Researcher: A loop phenylalanine stands out among the mostly polar side chains of this site on a bacterial O-acetyl-ADP-ribose deacetylase. We start from a 75-residue minibinder.

Target: MASIEVIQGDITTLSLDAIVNAANKCMLGGGGVDGAIHRAAGPQLLEACRAVPIVRGDVRCPTGECRITPGFNLPARYVIHTVGPVWDGGGYGEREQLASCYRNALSIAASHKLKTIAFPAISCGVYGFPIDEASRISITTIRHFFETSPSTVQTVTLVAFNDELFRQWKETLAM

Starting binder: SDAEDRRKRAEIHALNAAVLEGDLPPEERDRYMERYYSLFIDLNRDDPELKEAIAAARAAFRAQREREERERRRR

How do they meet?

Modeller: Every structure and binding effect here is a computed prediction, not a measurement. That phenylalanine, the target's F72, meets the binder's Y37, F40 and A57. The binder's second helix also lies across target P43 and Q44, while its third reaches P70 and E47.

Researcher: The binder's loop residue D47 forms a salt bridge with target R77. Would D47R be expected to raise or lower binding?

Modeller: Lower it sharply, most likely. No reliable pose emerges, presumably because an attractive charge pair becomes a repulsive one.

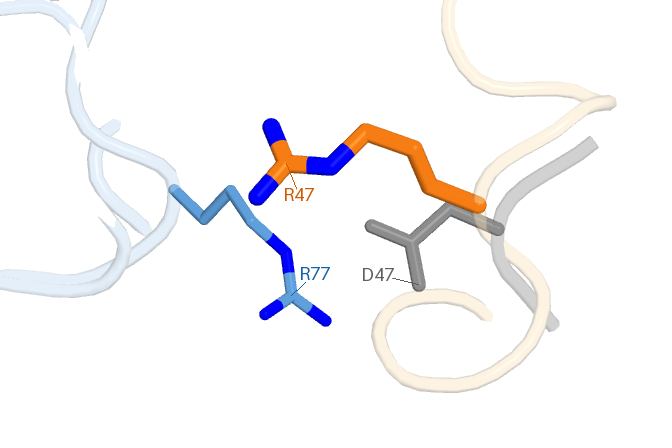
D47R overlaid on the earlier pose near R77, with the old side chain gray, the new one orange and the target blue. In every panel, a dashed line is a polar contact in that particular model; only those that persist from model to model count as bonds in the text.

Researcher: Binder Y37 rests on target Q44 and F72, and binder L50 on P70, R77 and Y78. Does Y37N+L50I undermine the starting design?

Modeller: Yes, predicted binding falls steeply, and the pose changes. N37 hydrogen-bonds to Q44, while I50 only grazes P43. Lost nonpolar packing probably matters, but neither substitution can be blamed alone.

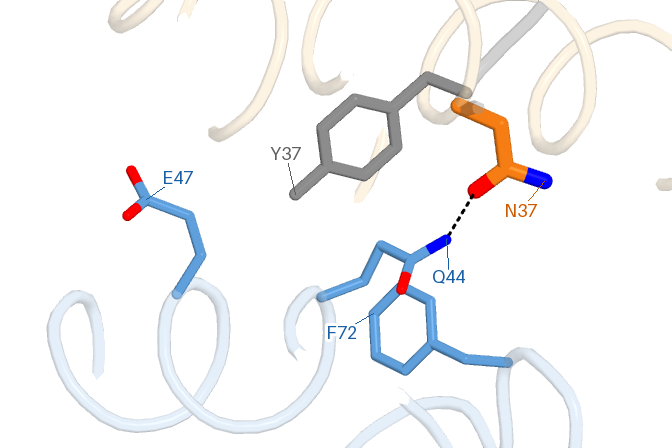
Y37N beside target Q44, E47 and F72.

Researcher: H13, in the binder's first helix, has no steady target contact. Does H13F improve binding, or is it a liability?

Modeller: It's a predicted liability. F13 finds no lasting partner either, and binder A57 loses F72. The local contacts don't explain that distant change.

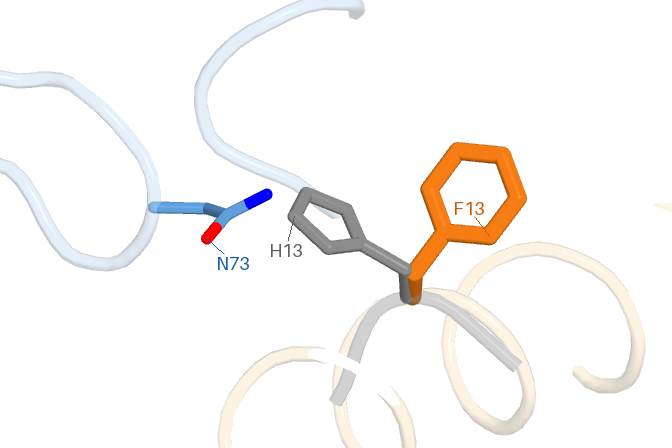
H13F near target N73.

Researcher: In the binder's third helix, A60 brushes target A51 and F61 lies against E47. Should A60V+F61T bind worse than the starting design?

Modeller: Yes, far worse by prediction, with no dependable pose. The ring's packing may be missed, and two beta-branched residues may strain the helix.

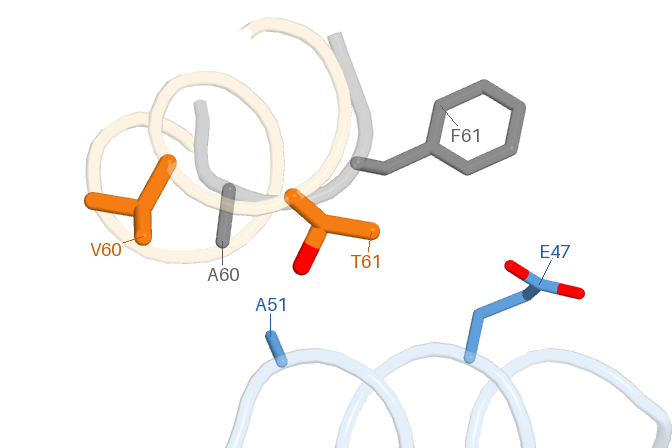
A60V+F61T superimposed on the earlier pose, with target E47 and A51.

Researcher: Binder I54, in the same helix, sits on target P70. Would I54L raise or lower binding?

Modeller: Lower it, most likely. L54 touches both P70 and F72, and binder L20 gains P43, but binder Y37 loses Q44, L50 loses P70 and A57 loses F72. Leucine's different branching seems to unsettle the surrounding fit.

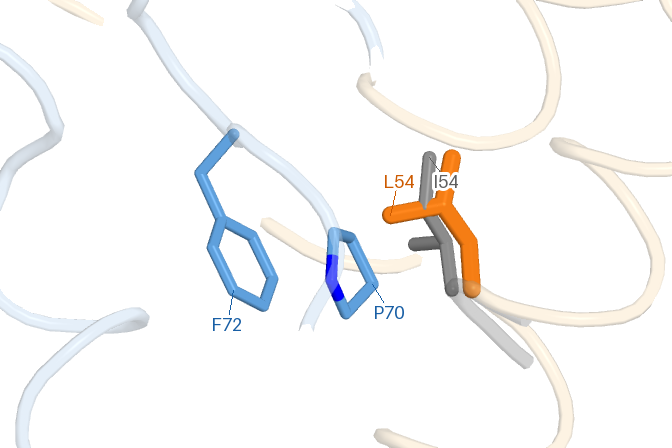
I54L against target P70 and F72.

Researcher: Further along that helix, binder Q64 makes no stable contact. Does Q64I undermine what the design does well?

Modeller: No, it builds on it in the predictions. I64 nestles against target R50 and A51, where a nonpolar side chain can plausibly cover alanine's methyl group and arginine's hydrocarbon stem. This becomes the best design so far.

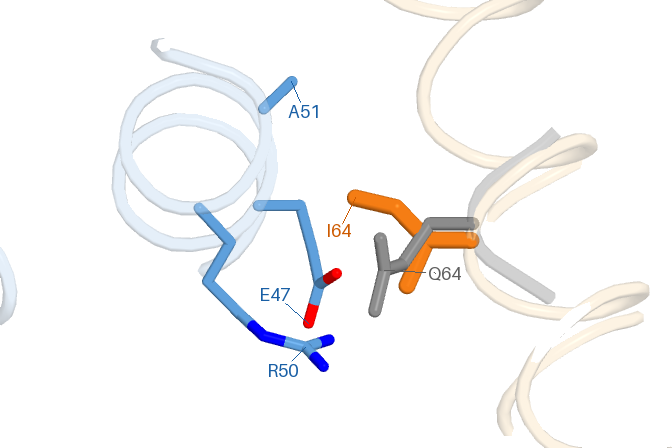
Q64I with target E47, R50 and A51.

Researcher: In that design, Y36 on the second helix contacts target Q44 and F72. Is Y36E an improvement or a liability?

Modeller: It improves predicted binding and is carried forward with Q64I. E36 still lies against Q44 and hydrogen-bonds to it. A slimmer, flexible side chain may fit beside this glutamine better than a ring.

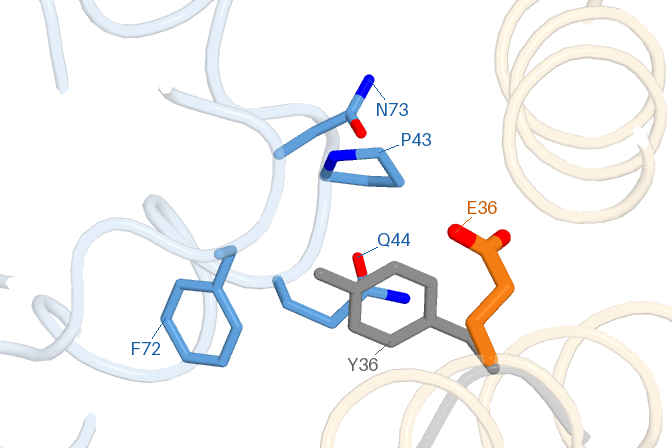
Y36E among target P43, Q44, F72 and N73.

Researcher: Binder D47 pairs with target R77, and binder R65 pairs with target E47 while lying near the like-charged R50. Should D47E+R65F bind worse than the best design so far?

Modeller: Yes, it is expected to. The new glutamate keeps the bridge to R77 and packs against it, but F65 has no steady contact. The cost could come from losing R65's salt bridge or from lengthening the acid.

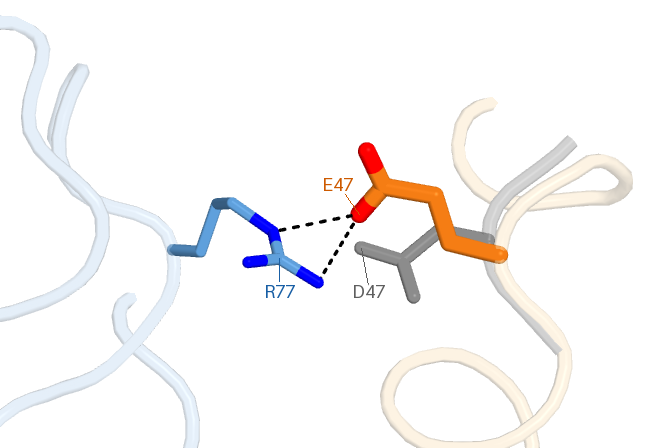
D47E beside target R77.

Researcher: Binder E49, early in the third helix, only skims target Y78 and H112. Would E49K raise or lower binding?

Modeller: Lower it greatly, most likely. The pose shifts and K49 holds no contact. Such light contacts explain little, though negative charge may help on the side facing target R77.

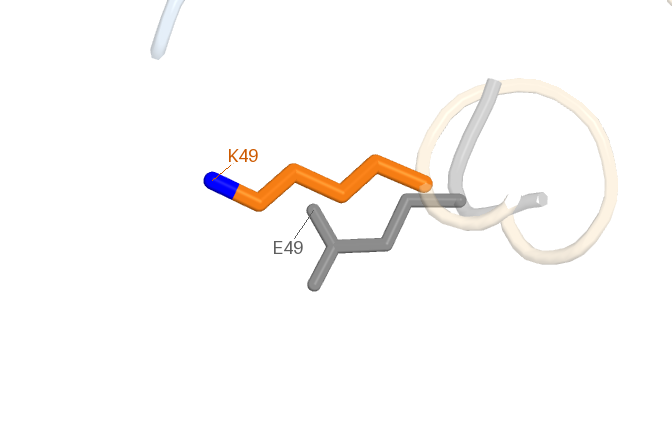
E49K with the old binder laid onto the new pose and no target residue close enough to draw.

Researcher: Binder E36 packs against target Q44 and hydrogen-bonds to it. Does E36H undermine the best design so far?

Modeller: Yes, modelled binding weakens. H36 keeps both interactions, so the hydrogen bond alone seems insufficient. Binder R65 moves away from target R50 and loses its bridge to E47. As with tyrosine, a ring may fit poorly here.

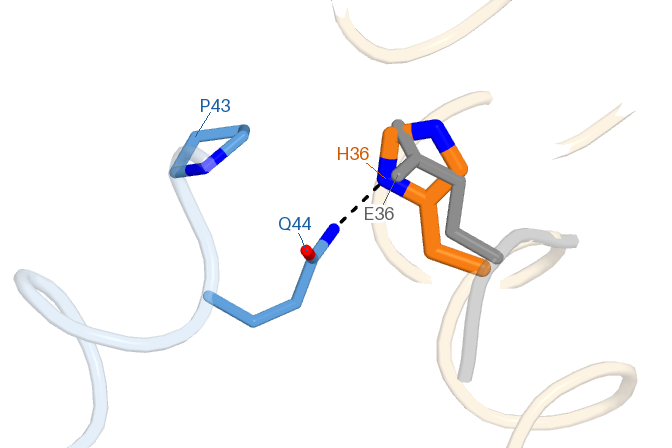
E36H near target P43 and Q44.

Researcher: Binder D47 still bridges to target R77. Does D47W help, or is it a liability?

Modeller: It's a severe predicted liability, leaving no trustworthy pose. Tryptophan can stack on arginine, but here that apparently cannot replace a small acid's charge pairing.

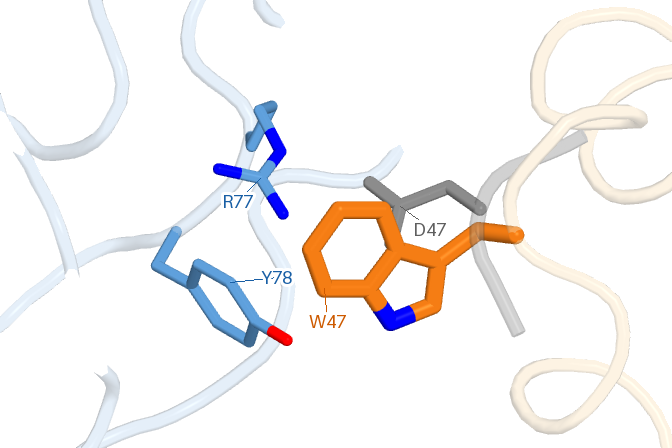
D47W overlaid on the earlier pose, with target R77 and Y78.

Researcher: Should E36Q, at the binder glutamate that hydrogen-bonds to target Q44, bind worse than the best design so far?

Modeller: No, about the same by prediction, so E36 stays. Q36 packs against Q44 without the hydrogen bond. Binder Y37 gains a hydrogen bond to target E47, while A57 loses F72, I64 loses R50 and R65 loses its salt bridge. Negative charge looks dispensable at position 36.

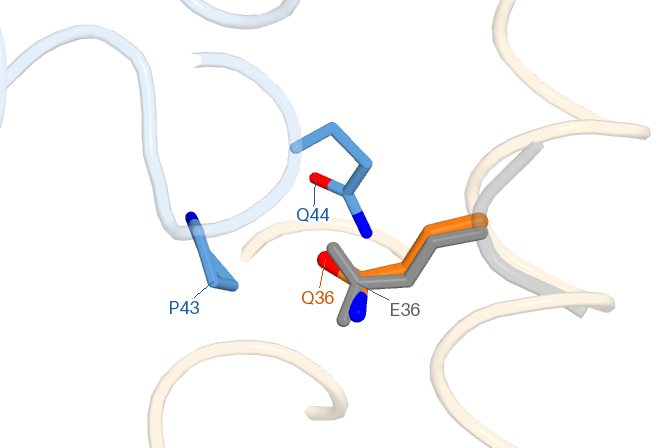
E36Q alongside target P43 and Q44.

Researcher: Binder I12, in the first helix, grazes target N73, and binder E49 grazes Y78 and H112. Would I12Q+E49F raise or lower binding?

Modeller: Lower it substantially, most likely. The binder sits differently, and neither new residue keeps a contact. This fits a role for the acid at 49, although I12Q could contribute.

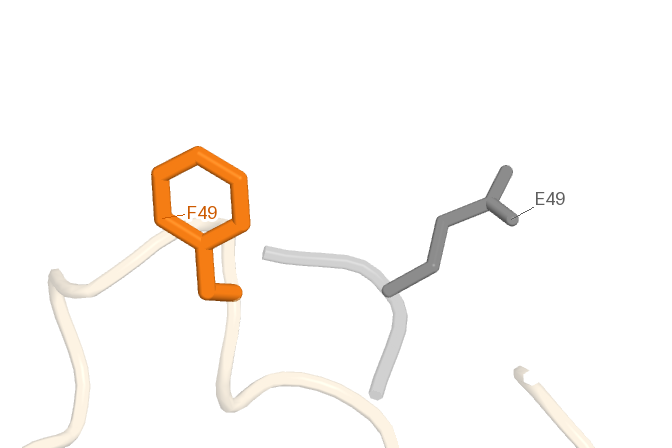
E49F with the old binder superimposed on the new pose and no target residue within drawing range.

Researcher: With binder I12 brushing target N73 and F61 resting on E47, does I12T+F61G undermine the best design so far?

Modeller: Yes, badly in the predictions, with no credible pose. Glycine removes the ring and tends to destabilize helices, but the share due to I12T is unknown.

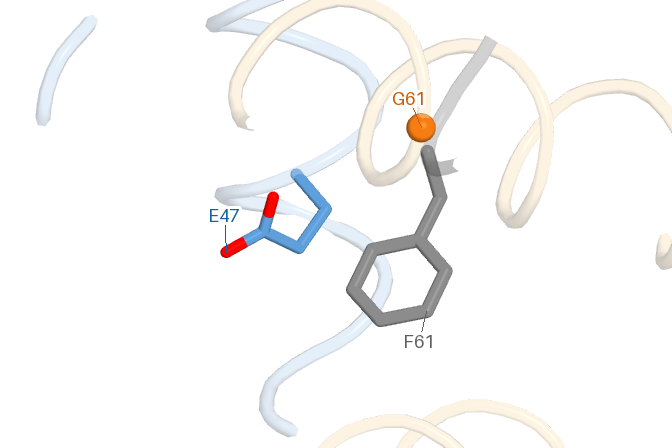
F61G placed on the earlier pose beside target E47.

Researcher: Binder H13 lacks a steady partner, and F61 lies on target E47. Is H13E+F61Y an improvement or a liability?

Modeller: It improves computed binding, and both substitutions join the best design so far. E13 hydrogen-bonds to target N73, binder I12 settles against N73, and Y61 keeps a ring on E47, though binder R65 loses its bridge. A polar partner plausibly suits asparagine's amide, but neither substitution can take sole credit.

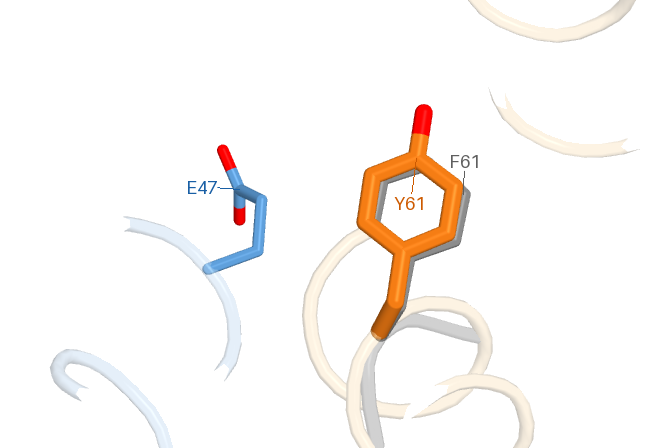
F61Y against target E47.

Researcher: Binder L20, in the first helix, has no steady contact, and E36 now just packs against target Q44. Should L20W+E36L bind worse?

Modeller: No, it is predicted to bind about equally, and isn't kept. W20 reaches target R39, L36 stays on Q44 and binder N16 gains P43, while I12 loses N73. Gains and losses may cancel.

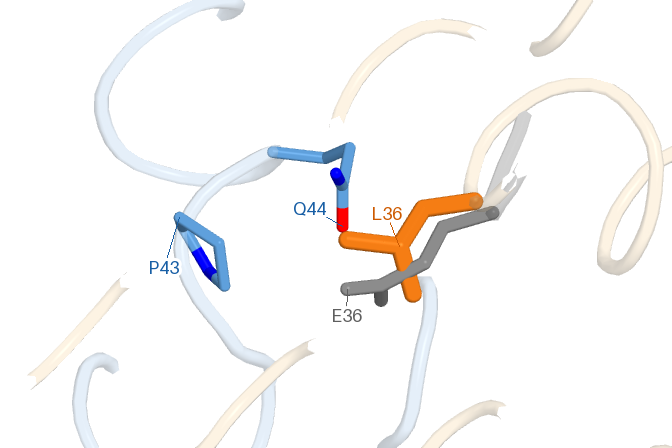
E36L next to target P43 and Q44.

Researcher: Binder A60 lightly touches target A51. Would A60K raise or lower binding?

Modeller: Lower it drastically, most likely, with no convincing pose. Lysine may be too long for the space facing this target helix, and its charge may be unwelcome near R50.

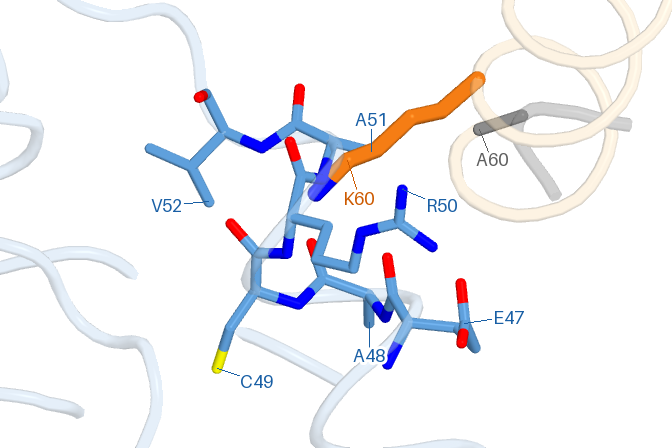
A60K overlaid on the earlier pose, with target E47 through V52.

Researcher: Which design is best overall, and what does this target want?

Modeller: The design carrying H13E+Y36E+F61Y+Q64I is predicted to bind far better than the start, with a confidently modelled interface.

Its sequence: SDAEDRRKRAEIEALNAAVLEGDLPPEERDRYMEREYSLFIDLNRDDPELKEAIAAARAAYRAIREREERERRRR

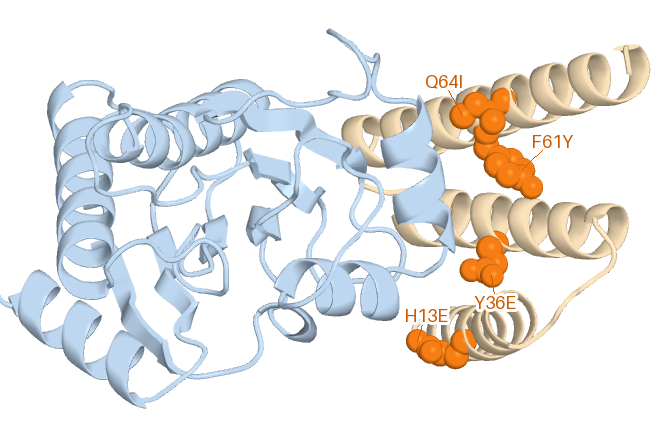
The final complex, with the target pale blue, the binder pale orange and the changed side chains as orange spheres.

Modeller: The predictions favor a largely nonpolar centre, with binder V19 and M33 on target P43, Y37 and F40 on Q44 and F72, L50 and I54 on P70, and A57 on F72. Along the target helix, they favor a small residue at binder position 60, an aromatic at 61 against E47, and isoleucine at 64 over R50 and A51.

Around that centre, the favored design pairs binder D47 with target R77, R29 with E47, E68 with R50 and E13 with N73, and keeps the acid at 49 despite its faint contacts. Position 36 appears to suit a flexible side chain against Q44, charged or not.

The predictions argue against reversing the charge at binder 47 or 49, tryptophan at 47, rings at 36, phenylalanine at 13, lysine at 60 and even leucine at 54. Shrinking 37 or 61 also looks risky, though those changes only appear alongside others.